Student: How can one small protein grip a surface that is greasy in the middle but lined with charges of both signs? The target is a sigma-70 family RNA polymerase sigma factor from Oscillospiraceae, the kind of protein that guides RNA polymerase to promoters.
Target: MNITRERVDSLLKGYRKERPTLTVLLEQELSKEMPSRSTAETLDKELSLYSALVESVMKLNSHDRPVVLFHYFSEEHISISDTAAHFDIDPSTVCRILARAKKSLALIMNRNEGT
Starting binder, a 69-residue minibinder: SRRARRRIREAERLLDRLIRLLRRNPDAAIASLLPKVVIIGAAPVGDDEAVERLLQRARDAERAFRRRR

Computed backbone of the complex, before any changes:
């Protein structure tokens, strides 16, 4: 597995964008008497990737993790500026923290997939 | 904490529905979804203890399914 920082960035942005749709799709499938096998397999595949991402986020150091969770995992879109205000730091510091966190996540995800 | 409790309840309801679906339609993909819906739904924002209990419940259910096969 070759997880890059750019791939992590795409996953974080994709999760934030797709989470409502995945929830709706899952709820629709659960209401069927006979769910589609191909849909269940697709959901499993997509959720495997996002669950690995979330597990890796929970392994970030105590300084970076809260910033990543607030910025990417809030229910609404949270800007860099709003994130900075929430933690009482400069927006440039938020950018640095997120960049470092994405590098860390790439390393964590590559190690987890290798074992 | 109100947000965390809501996310835990939603994840628990979804887990229960998946377990009922798995009983009607034994399927490895559905079984593997059990811990994933907890991780994605509750882990980022949930109470660590509540999330851990729910995740353990999901993993136990997946293991029970796989042992029957």
């Amino acid at each position: 597995m070759n997880i890059t920082r750019e791939r992590v960035d795409s996953l974080l942005k994709g999760y934030r964008k797709e989470r409502p749709t995945l929830t709706v799709l899952l709820e629709q499938e659960l209401s069927k008497e006979m769910p589609s096998r191909s849909t269940a397999e697709t959901l499993d595949k997509e959720l495997s990737l996002y669950s690995a991402l979330v597990e890796s986020v929970m392994k970030l150091n105590s300084h970076d993790r809260p910033v990543v969770l607030f910025h990417y995992f809030s229910e609404e879109h949270i800007s860099i500026s709003d994130t900075a205000a929430h933690f009482d730091i400069d927006p440039s510091t938020v950018c640095r923290i997120l960049a470092r966190a994405k590098k860390s996540l790439a390393l964590i995800m590559n190690r987890n997939e290798g074992t | 904490s109100r947000r965390a409790r809501r996310r835990i309840r939603e994840a628990e309801r979804l887990l229960d529905r998946l377990i009922r679906l798995l009983r009607r339609n034994p399927d490895a993909a559905i079984a593997s979804l059990l811990p994933k819906v907890v991780i994605i739904g509750a882990a980022p924002v949930g109470d660590d203890e509540a999330v851990e209990r729910l995740l353990q419940r999901a993993r136990d259910a997946e293991r029970a399914f796989r042992r029957r096969r």

Tutor: The binder has to bury nonpolar side chains against the target's leucines, yet set the right charge or polar group opposite each charged neighbour. In the starting model, binder helices 1 and 2 do most of this. All structures and all changes in binding here are predicted, not measured.

Student: The first candidate pairs L18F with K36Q. L18, on helix 1, packs against the target's L30. K36, on helix 2, has a salt bridge with the target's D44, a hydrogen bond to S48, and packing on L47, S48 and S51. How do these edits alter the way the binder recognises the target?

Tutor: Predicted recognition worsens greatly, so the starting design remains the running best. The model settles on no reliable pose, so there are no new contacts to compare. Glutamine has no charge to offer D44, which may matter, but the two edits can't be separated here.

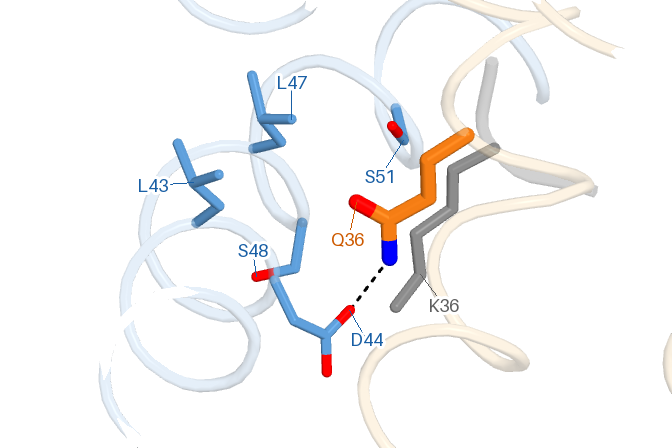
K36Q, with the old side chain in gray, the new one in orange and the target's L43, D44, L47, S48 and S51 in blue. Throughout, dashed lines are the polar contacts of just the one model drawn; some don't hold up in repeat predictions, and the text doesn't count them.

Student: Next, R17L and L33M. R17 on helix 1 lies along the target's L30; L33 on helix 2 packs on L43, D44 and L47. Compared with the running best, does this candidate improve binding?

Tutor: Yes, predicted binding improves, and both edits carry forward. L17 now packs on the target's E27, and M33 keeps its old contacts and adds A40. Binder E10 also gains a salt bridge with the target's R19. Nonpolar side chains probably suit this greasy surface, though neither edit can take sole credit.

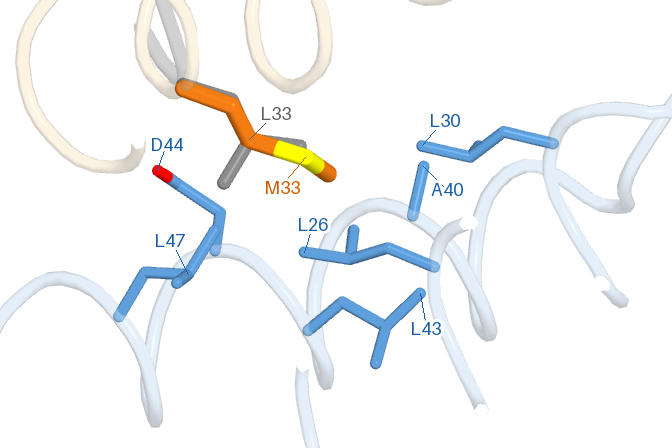
L33M beside the target's L26, L30, A40, L43, D44 and L47.

Student: Now E10N with A29R. E10 holds that salt bridge with the target's R19 and packs on T23; A29, on helix 2, packs on A40 and E41. Does the candidate lose or gain affinity?

Tutor: Neither, by prediction; the running best stays. N10 has no steady contact with the target, and R29 packs only on E41. The contacts don't explain why losing the E10 salt bridge costs so little here.

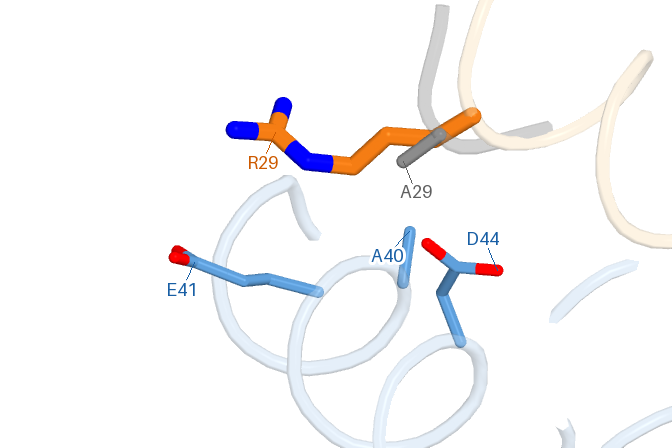
A29R beside the target's A40, E41 and D44.

Student: What do R3V and K36L do to affinity? R3, near the start of helix 1, has a salt bridge with the target's E76, and K36 still holds D44 and S48.

Tutor: They lower it sharply, the model predicts, so neither is kept. Again there is no trustworthy pose to read. Both edits replace a positive charge that faces an acidic target residue with a nonpolar side chain, a likely but unproven cause.

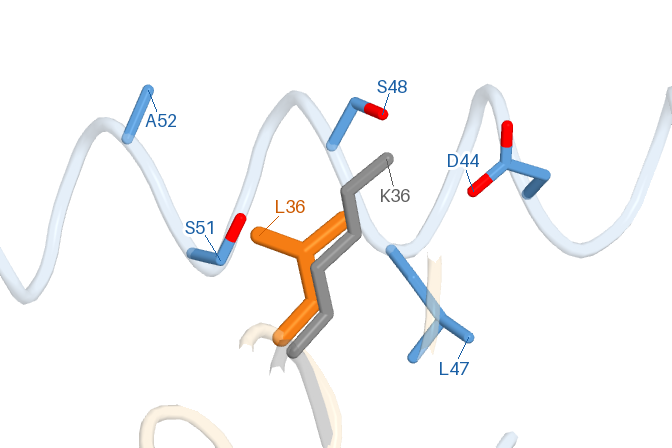
K36L laid onto the earlier design's pose, beside the target's D44, L47, S48, S51 and A52.

Student: How do L21W and I30W alter recognition? L21 on helix 1 packs on the target's L30 and P35, while I30 on helix 2 only grazes A40.

Tutor: Predicted recognition is essentially unchanged, and the running best stays. W21 adds A40, and W30 covers R37, A40, E41 and D44. But binder A29 loses its packing on A40 and E41, and N25 loses M34, so the extra aromatic surface may simply be offset.

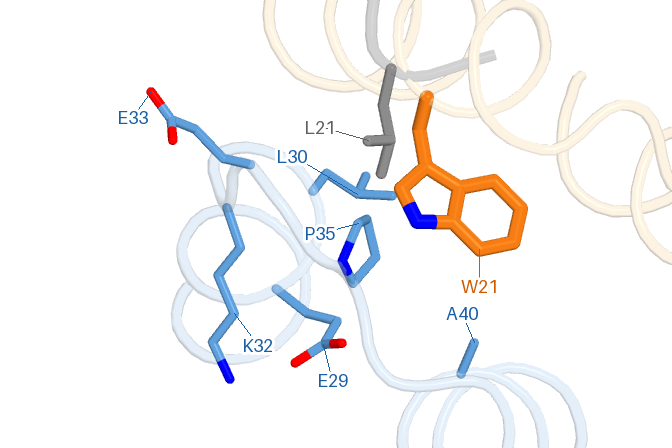
L21W beside the target's E29, L30, K32, E33, P35 and A40.

Student: Does R3E with L18F improve on the running best? R3 pairs with the target's E76, and L18 packs on L30.

Tutor: No, predicted binding is on a par, and neither edit is kept. E3 sits near the target's E75, a like charge, though it also hydrogen-bonds to that residue's backbone. F18 reaches L26 as well as L30, while binder L14 loses L26. Gains and losses may roughly cancel.

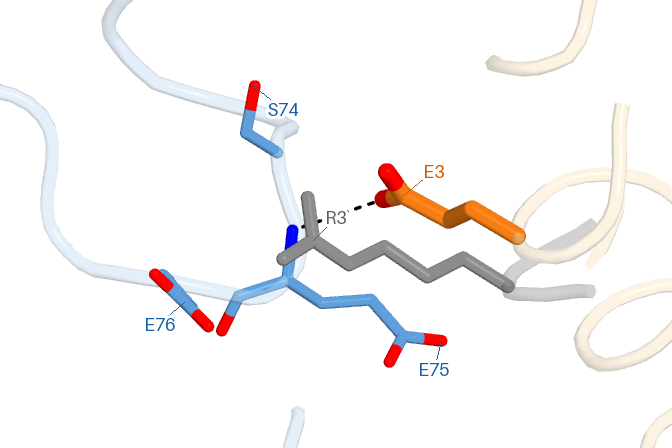
R3E beside the target's S74, E75 and E76.

Student: Then N25Q and G41Q. N25, in the loop after helix 1, packs on the target's M34; G41, at the end of helix 2, barely meets R19. Does affinity rise or fall?

Tutor: It is predicted to gain affinity, and both edits carry forward. Q41 hydrogen-bonds to the target's R19 and T23 and packs on R19, whereas Q25 makes only light contact. Binder R24 now hydrogen-bonds to the backbone of K32 and E33. Glycine has no side chain to offer, so Q41 is the likelier contributor, but the edits came together.

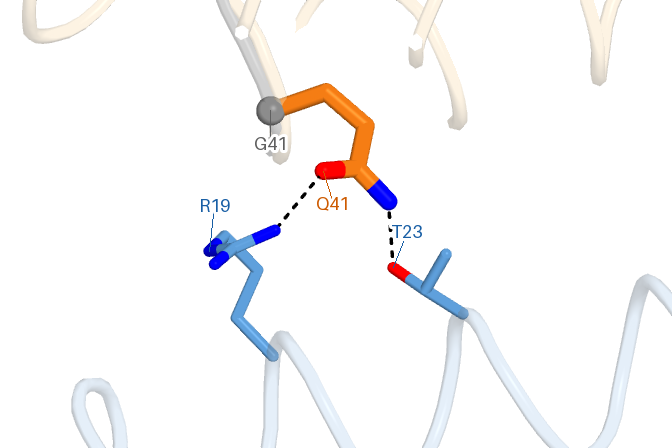
G41Q beside the target's R19 and T23.

Student: What do A29V and I40V do to affinity? A29 packs on the target's E41; I40, on helix 2, packs on L47 and Y50, and its backbone hydrogen-bonds to Y15.

Tutor: Nothing meaningful is expected, so the running best stays. V29 also reaches A40 and D44. V40 keeps the backbone bond and both packing partners and adds S51. Swapping one nonpolar side chain for another probably changes little here.

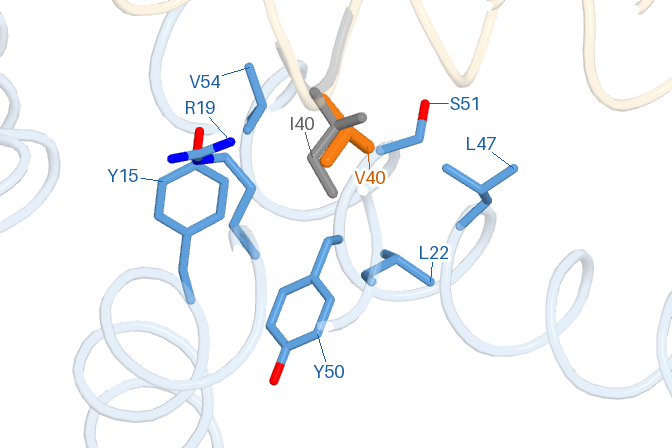
I40V beside the target's Y15, R19, L22, L47, Y50, S51 and V54.

Student: How does A29V fare with A43G instead? A29 still packs on the target's E41, and A43, also on helix 2, only brushes V54 and M58.

Tutor: Recognition is again predicted to hold level, and neither edit is kept. V29 gains A40 and D44, and G43 touches as lightly as before. Yet binder D27 loses its salt bridge with the target's R37, so V29's added packing may be offset.

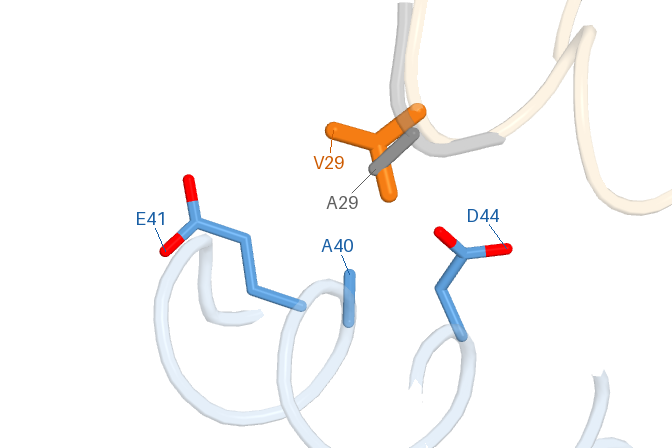
A29V beside the target's A40, E41 and D44.

Student: Does E10K with D27L improve binding? E10 pairs with the target's R19, and D27, in the loop, pairs with R37.

Tutor: No, predicted binding declines, and the running best stays. K10 now pairs with the target's E27, and L27 merely packs on R37. Two acids that each faced an arginine are gone, which is a reasonable suspect, though the edits' shares are unknown.

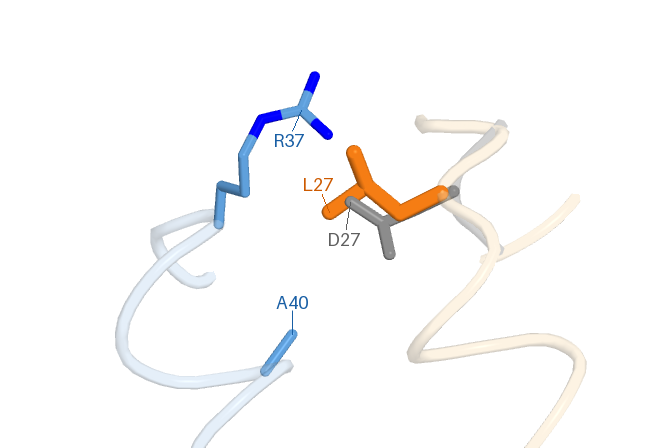
D27L beside the target's R37 and A40.

Student: And I40V with A43G? I40 packs on the target's L47 and Y50, and A43 barely touches V54 and M58. Gain or loss?

Tutor: Neither, according to the prediction, so nothing is carried forward. V40 keeps its contacts and adds S51, and G43 still only brushes the target. Binder M33 loses L26 and V37 loses L47, but these shifts seem to matter little overall.

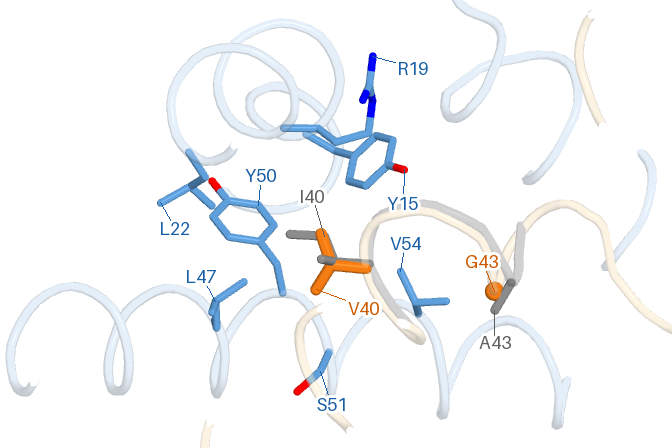
I40V and A43G beside the target's Y15, R19, L22, L47, Y50, S51 and V54.

Student: What do L17V and Q41E do to affinity? L17 packs on the target's E27 and L30; Q41 hydrogen-bonds to R19 and T23.

Tutor: They are predicted to lower it, and the running best stays. The smaller V17 has no steady contact. E41 forms a salt bridge with R19 and keeps T23, but binder E10 loses its own salt bridge with R19. The new charge pair may therefore replace one rather than add one.

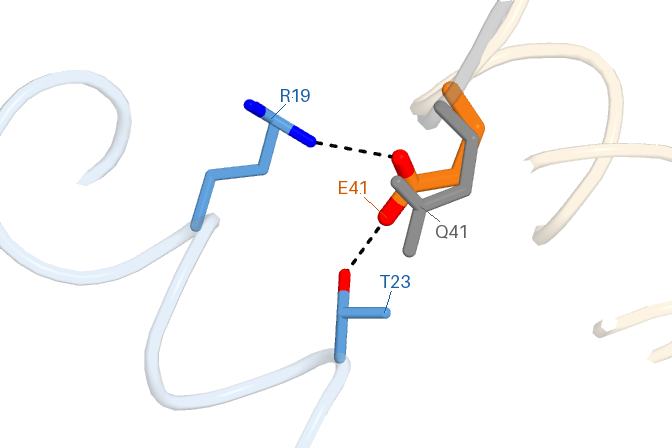
Q41E beside the target's R19 and T23.

Student: How do E10A and L18M alter recognition? E10 has its salt bridge with the target's R19, and L18 packs on L30.

Tutor: Predicted recognition worsens, so neither is kept. A10 makes no steady contact, while M18 still packs on L30. The lost charge at 10 is the simpler suspect, although E10N cost nothing in the earlier background, before Q41 was present.

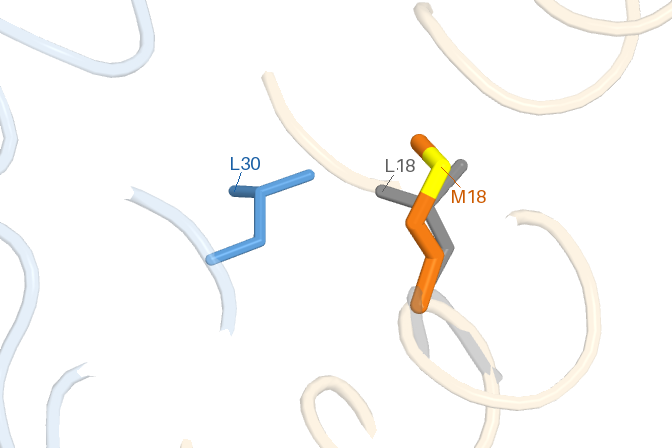
L18M beside the target's L30.

Student: Would more aromatic bulk help? I40F and A43F replace I40, which packs on the target's L47 and Y50, and A43, which barely touches V54 and M58. Is binding improved?

Tutor: No, the model expects it to decline, and the running best stays. F40 adds packing on Y15, R19 and L22, and F43 packs on V54 and M58. Meanwhile binder M33 loses L26 and Q41 loses its packing on R19. The larger rings may disturb their neighbours, but the contacts don't settle it.

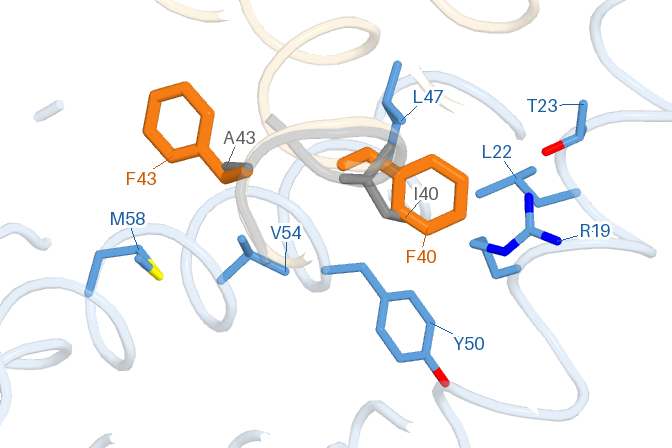
I40F and A43F beside the target's R19, L22, T23, L47, Y50, V54 and M58.

Student: L17N with K36R, then. L17 packs on the target's E27 and L30, and K36 pairs with D44 and hydrogen-bonds to S48. Does affinity go up or down?

Tutor: Predicted affinity drops, and neither edit is kept. N17 barely touches L30. R36 keeps the D44 salt bridge and the packing, but not the S48 hydrogen bond. A polar side chain probably suits the greasy L30 poorly, though K36R may contribute too.

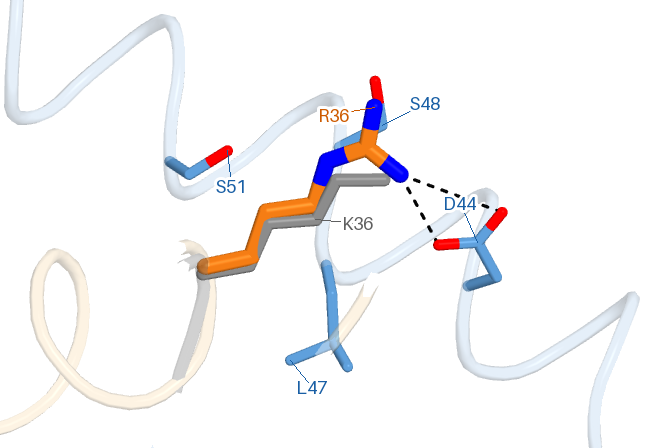
K36R beside the target's D44, L47, S48 and S51.

Student: What do A29I and I40T do? A29 packs on the target's E41, and I40 on L47 and Y50.

Tutor: Nothing meaningful; predicted affinity holds steady, and the running best stays. I29 adds R37 and D44. T40 loses Y50 but keeps L47 and the backbone bond to Y15, and its side chain hydrogen-bonds to the backbone of S51. That polar contact may make up for the lost packing.

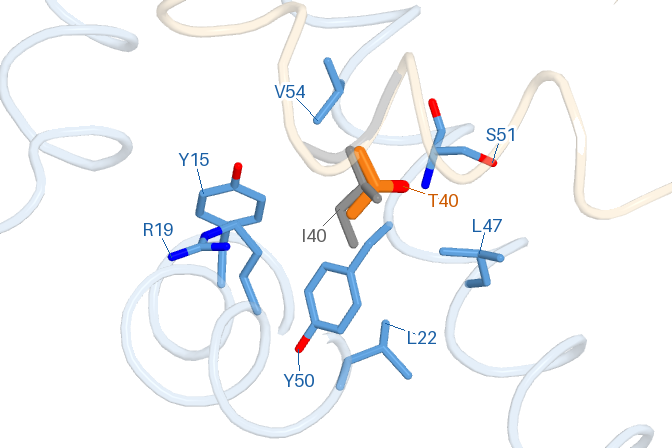
I40T beside the target's Y15, R19, L22, L47, Y50, S51 and V54.

Student: How do A29L and M33I alter recognition? A29 packs on the target's E41, while M33 spans L26, A40, L43, D44 and L47.

Tutor: Recognition is predicted to worsen, so neither is kept. L29 gains R37, A40 and D44, but I33 keeps only L47. Other nonpolar swaps at 29 came out level, so the lost packing at 33 is the likelier cause.

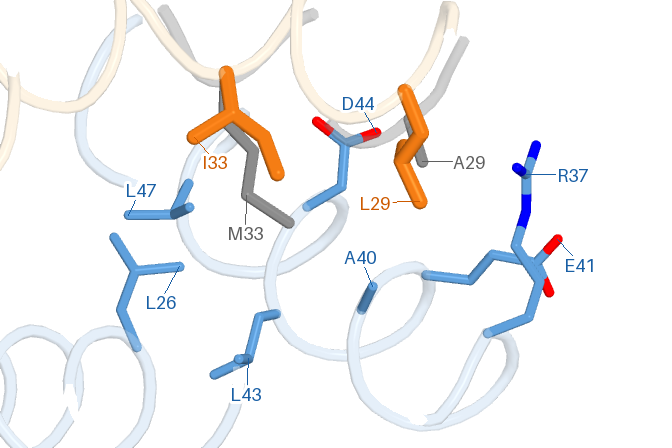
M33I and A29L beside the target's L26, R37, A40, E41, L43, D44 and L47.

Student: Which candidate ends up on top?

Tutor: The one carrying R17L, L33M, N25Q and G41Q, predicted to bind far better than the starting design.
Best design: SRRARRRIREAERLLDLLIRLLRRQPDAAIASMLPKVVIIQAAPVGDDEAVERLLQRARDAERAFRRRR

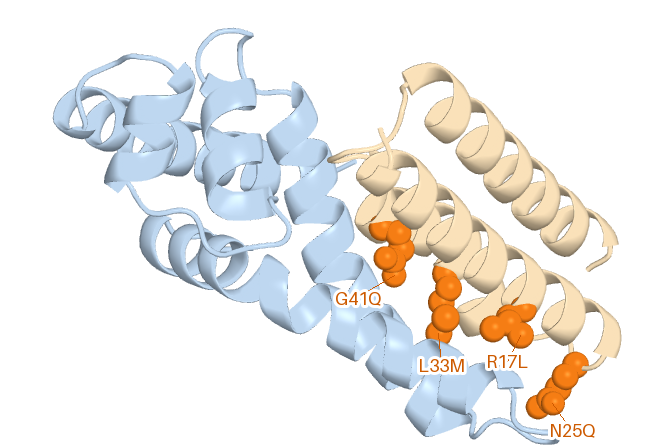
The whole complex, target in pale blue and binder in pale orange, with the side chains that differ from the start as orange spheres.

Student: So what does this target want from a binder?

Tutor: The predictions favor a nonpolar ridge on helix 1, with L14, L17, L18 and L21 facing the target's L26, E27, L30 and P35. Position 17 seems to want leucine, since candidates with valine or asparagine there fell back. On helix 2, M33 suits the pocket around L43 and L47, and I39 packs on S51 and V54. Position 40 tolerates valine or threonine, and 29 accepts several nonpolar residues without gain.

Student: And the charges?

Tutor: Keep a positive side chain at 36 for the target's D44; both candidates without one fell far, though each had a second edit. Lysine is the safer choice, as arginine was tried only alongside L17N. An acid at 10 suits R19, with some doubt because E10N came out level. Glutamine at 41 serves R19 and T23, while R6 and R7 pair with E75. What to avoid, then, is polar or shortened side chains at 17, an uncharged residue at 36, and aromatic bulk at 40 and 43 together. More contact alone doesn't predict better binding.